The target was the DjlA N-terminal domain-containing co-chaperone from Magnetospirillum.

Target sequence: MTPTDLTFDQCKAIAIFAFHMMVADHKAVQAEVRRVDWLEKQLGVEGKIAPAEYFAEPDIALFPDSRSRVALLAELYQVALADGYEHPDEHALLKRLIKAFLLPSITMSALNDWAHRPADSRPPLFEAVPLH

Starting nanobody, numbered sequentially along the chain: EVQLQASGGGLVQAGGSLRLSCAASGSDYRILVAAWYRQSPGKERELVAKSSFGSTDYADSVKGRFTISNDAAKNTVDLQMNSLKPEDTAVYYCNALFLNILSLGKVLPNVWGQGTQVTVSS

Every structure described here, and every gain, loss or tie, came from computation rather than measurement.

The first variant, V33->T / F53->V / N110->D, gave a predicted gain over the starting nanobody. In CDR1, V33 had rested against target H26; threonine, similar in size but bearing a hydroxyl, hydrogen-bonded to that histidine and touched target V23. In CDR2, the smaller V53 kept target H20 and F55, gave up V23 and picked up A56 and E57. In CDR3, D110 lost the asparagine's hydrogen bond to the H26 backbone, while binder A35 and N95 made new contacts with H26. No single mutation could be credited, and all three went forward as the reference.

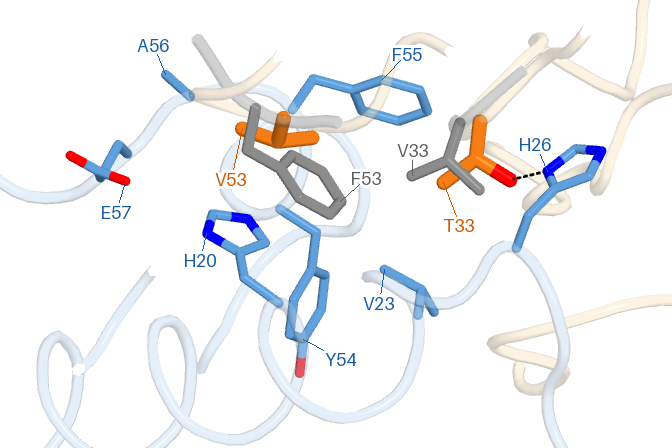
F53->V and V33->T near target H20, V23, H26 and F55, with old side chains gray, new ones orange and target residues blue. In every panel, a dashed line is a polar contact in that particular model; the text follows the consensus of the predictions, so the two can differ.

V53->P / S55->K / L99->F was far inferior by the score. Binder V53 had lain against target H20 and F55 through E57, S55 had grazed target R96, and L99 in CDR3 had met target P51, Y54 and F55. The variant could not be placed reliably. A constrained backbone, a positive charge near arginine or added bulk could each have been responsible.

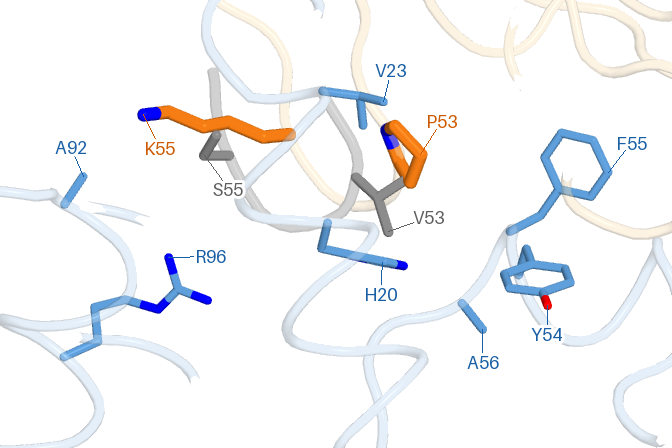
V53->P and S55->K with target H20, F55, A56 and R96.

R30->H / G54->D / N100->R produced a large predicted loss. In the reference, binder R30 leaned on target F55, the G54 backbone hydrogen-bonded to target R96, and N100 brushed target P51. Replacing glycine might have strained CDR2, but with no dependable model of the complex, the cause stayed open.

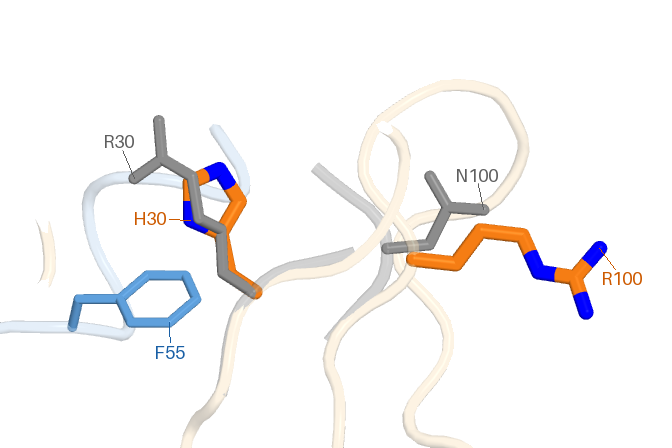
R30->H and N100->R overlaid on the earlier design's pose, with target F55.

With S52->N alone, the prediction was a loss. This CDR2 serine had only skimmed target V23 and A24, yet asparagine left the binding position uncertain. Perhaps there was too little room for a larger polar group beside those two nonpolar residues.

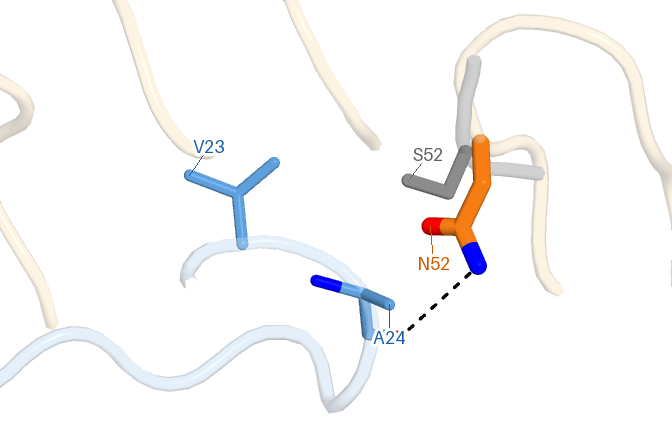
S52->N beside target V23 and A24.

R30->K was superior by the score and became the reference. Lysine lay against target F55 as arginine had, both offering a positive charge and a flexible chain suited to an aromatic ring. Elsewhere, binder L97 lost contact with target H26 and K27. The contacts did not explain the gain.

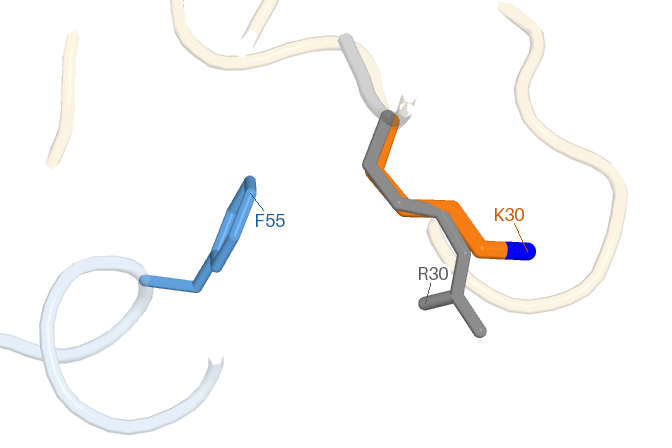
R30->K next to target F55.

A large predicted loss followed A35->L / V53->E / S55->L. Binder A35 had touched target H26, V53 had sat against target H20, F55, A56 and E57, and S55 had been just within reach of R96. No trustworthy arrangement emerged. Leucine might have crowded H26, or glutamate been repelled by E57, but these possibilities were not separated.

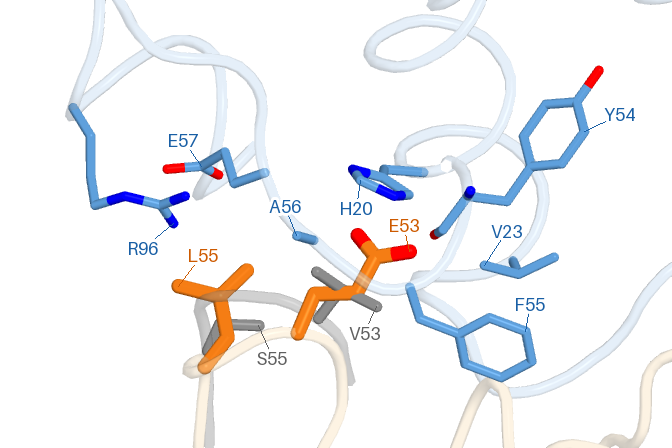
V53->E and S55->L overlaid on the earlier design's pose, with target H20, F55, E57 and R96.

Next came L99->F by itself, which was far inferior by the score. The binder's leucine had nestled among target F19, P51, Y54 and F55; with phenylalanine, the nanobody had no convincing placement. This hydrophobic patch apparently selected for shape, and a rigid ring might not have fitted. The mutation could thus have been enough to account for the earlier triple that contained it.

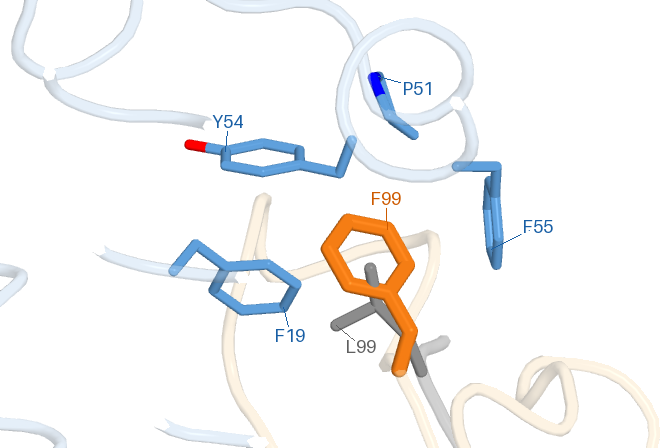
L99->F among target F19, P51, Y54 and F55.

P109->K brought a predicted gain and was kept in the reference. Neither residue at this CDR3 position made a lasting contact with the target, and binder A35 and N95 lost interactions with target H26. An effect on loop flexibility or overall charge was conceivable, but the contacts offered no explanation.

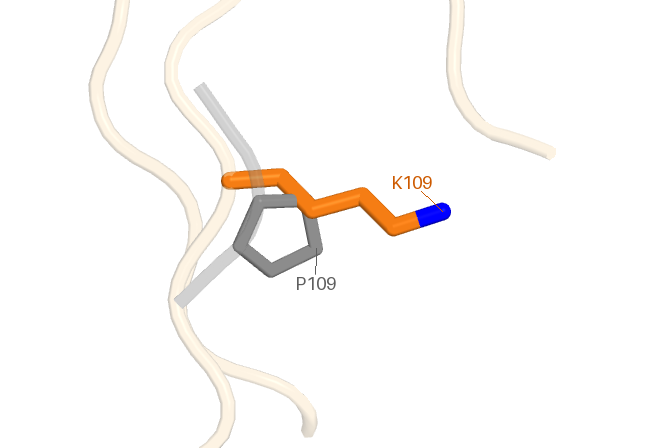
P109->K, with no target residue close enough to be drawn.

The reversal K30->R was about level by the score, so lysine stayed. Both side chains rested on target F55. Given this tie, lysine's earlier advantage did not look like a firm preference.

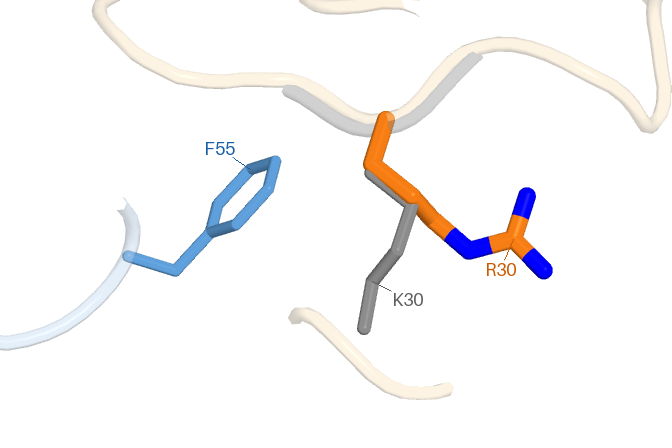
K30->R next to target F55.

For K30->Y / G54->D / I101->M, the predicted loss was large. Binder K30 and I101 had each touched only target F55; now both replacements reached P51, and methionine also reached Y54. Binder position 54 moved from the edge of target E57 and R96 to the edge of A24. The nanobody shifted, and its K106 gained hydrogen bonds, but T33 lost its bond to target H26 and V53 left target A56 and E57. The new contacts apparently did not make up for the displacement.

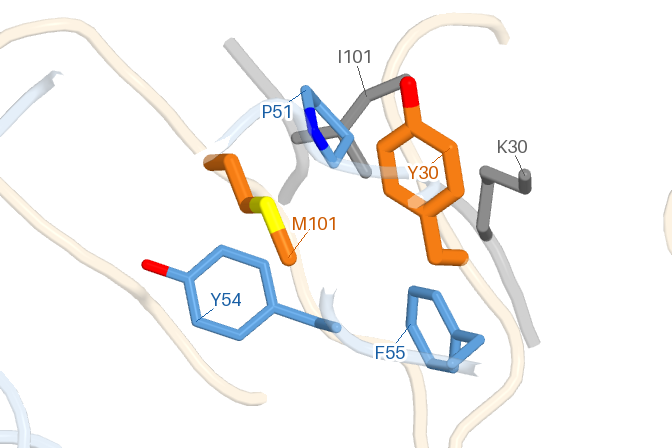
I101->M and K30->Y with target P51, Y54 and F55, the old binder overlaid on the new pose.

L32->F was inferior by the score. This CDR1 leucine had touched target F19, V23 and F55, and phenylalanine kept all three while adding H20 and Y54. The extra contacts did not explain a loss, though the ring might have been a strained fit between the target's helices.

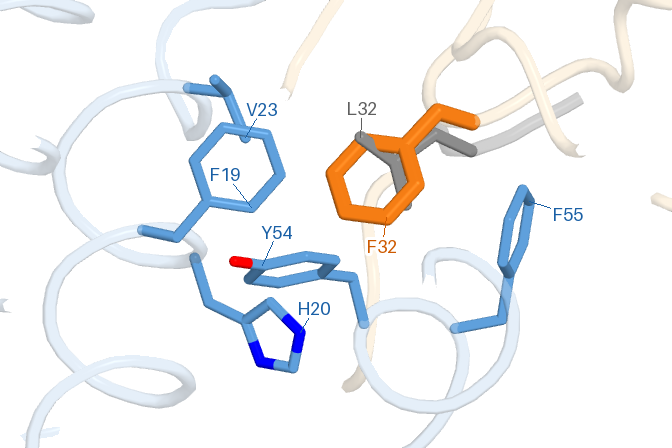
L32->F among target F19, H20, V23, Y54 and F55.

T33->L / A96->N / L108->W led to a large predicted loss. Binder T33 had packed against target V23 and H26 and hydrogen-bonded to the latter, A96 had grazed H26, and L108 had rested on target F19. All three side chains grew, and the complex could no longer be modelled with confidence. Crowding was plausible, although it could not be assigned to one position.

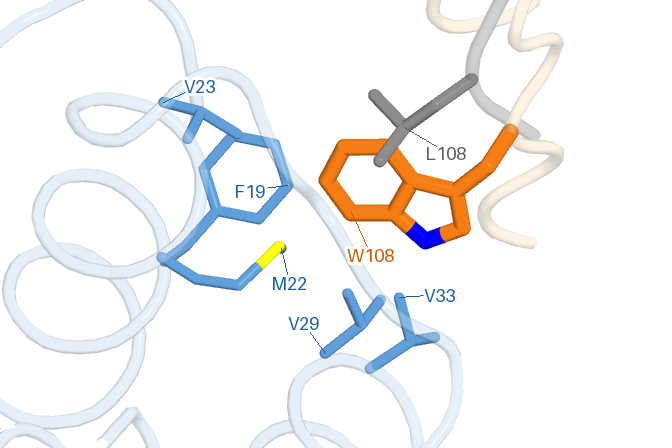
L108->W near target F19, M22, V23 and V33.

On its own, K30->Y was far inferior by the score. Tyrosine again extended the lysine's contact with target F55 to P51, and again the nanobody shifted. Binder V53 and I101 found new partners, but L32 came off target F55, T33 lost its hydrogen bond to H26, and V53 left A56. This mutation was therefore sufficient for a large loss without its two earlier companions, perhaps because the ring could only be accommodated by moving the binder.

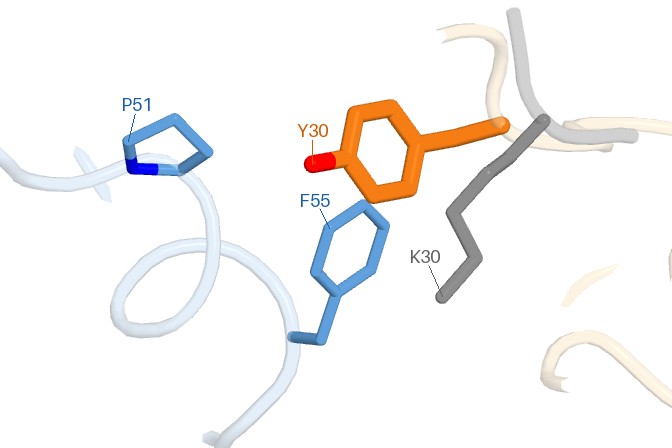
K30->Y with target P51 and F55, the old binder overlaid on the new pose.

The combination T33->Q / N95->Q / L97->P also gave a large predicted loss, with no reliable binding position. Binder T33 and L97 had both pressed on target V23, while T33 bonded to H26 and N95 lay at its fringe. Longer polar side chains might have overshot the histidine, or proline distorted the base of CDR3.

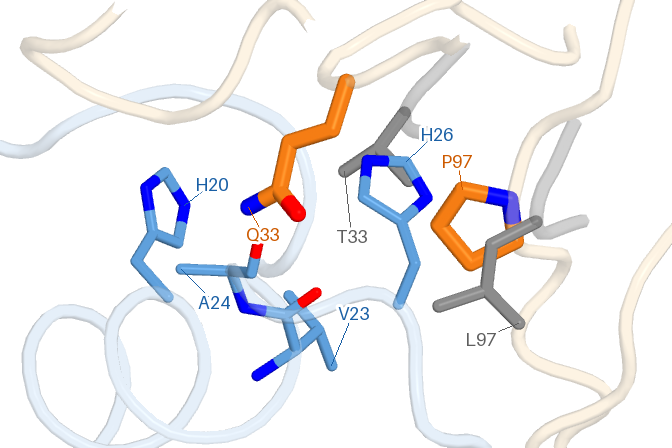
T33->Q and L97->P near target H20, V23, A24 and H26.

G54->K / A96->D / S103->L came out far inferior by the score. The original binder residues had made only glancing contacts: G54 with target E57 and R96, A96 with H26, and S103 with P51. Even so, the variant had no credible placement. These small residues might have preserved loop shape or clearance, but their roles could not be told apart.

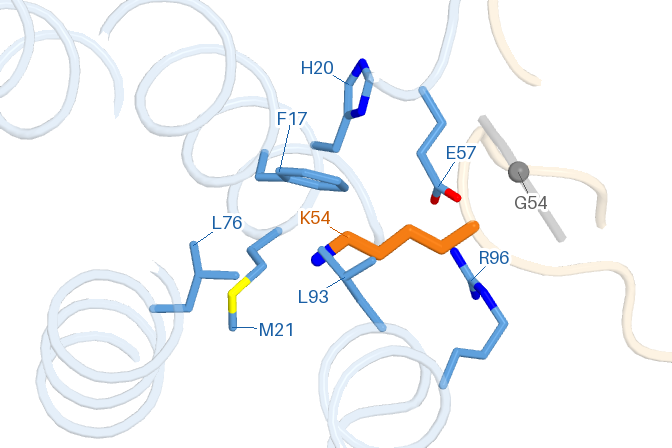
G54->K overlaid on the earlier design's pose, near target H20, E57 and R96.

T33->I made essentially no predicted difference, and threonine was retained. Isoleucine still packed against target V23 and H26 but could not form the hydrogen bond. Meanwhile, binder K50 bonded to the target A24 backbone and L97 regained H26. The threonine's bond thus seemed dispensable, with its branched shape or these new contacts perhaps making up the difference.

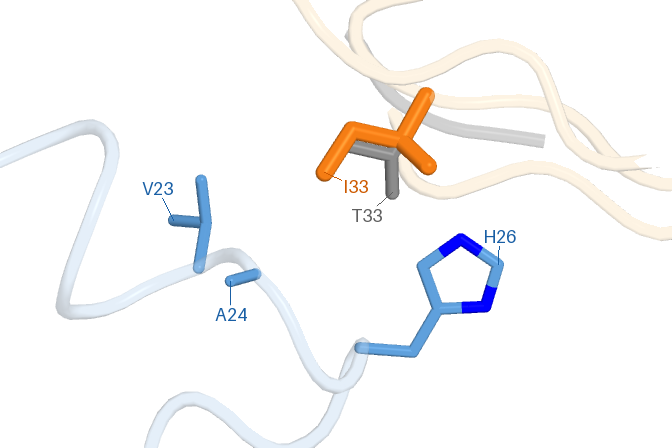
T33->I beside target V23, A24 and H26.

The best design overall carried R30->K / V33->T / F53->V / P109->K / N110->D. It was far superior to the start by the score, and its interface was predicted with confidence.

Final sequence: EVQLQASGGGLVQAGGSLRLSCAASGSDYKILTAAWYRQSPGKERELVAKSSVGSTDYADSVKGRFTISNDAAKNTVDLQMNSLKPEDTAVYYCNALFLNILSLGKVLKDVWGQGTQVTVSS

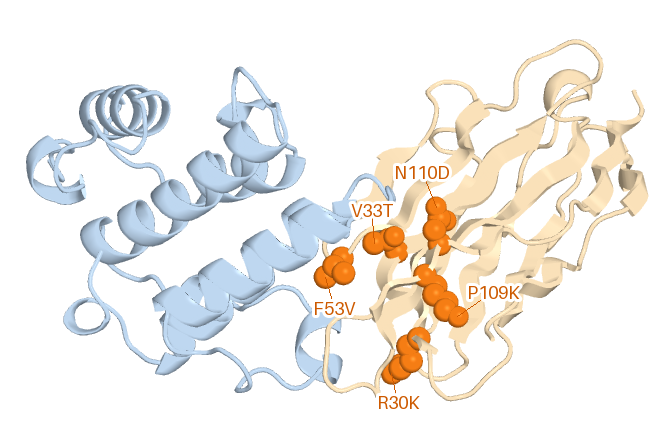
The final complex, with the target pale blue, the binder pale orange and side chains that differ from the start shown as orange spheres.

For this target, the predictions favored covering the helical patch of F19, V23, Y54 and F55 with medium-sized aliphatic side chains. Binder L32, L97, L99, I101 and L108 supplied these, with leucine preferred over phenylalanine at both 32 and 99. Binder position 30, against target F55, suited lysine or arginine. Position 33, against target V23 and H26, accepted a branched threonine or isoleucine. Valine at 53 met target H20, A56 and E57, although its benefit was never isolated.

Binder K106 laid its chain along target F19, V33, V36 and Y54 and formed salt bridges with D37 and E40. A long, positive side chain appeared well matched there, but no alternative was tried. Away from the steady contacts, lysine was favored over proline at binder 109.

The predictions argued against the aromatic replacements tried at binder 30, 32 and 99, and against asparagine in place of S52. Enlarging G54 or A96 also warranted caution, though the evidence came only from combined mutations. Overall, they favored side chains that preserved the nanobody's seating over bulkier ones that merely touched more of the target.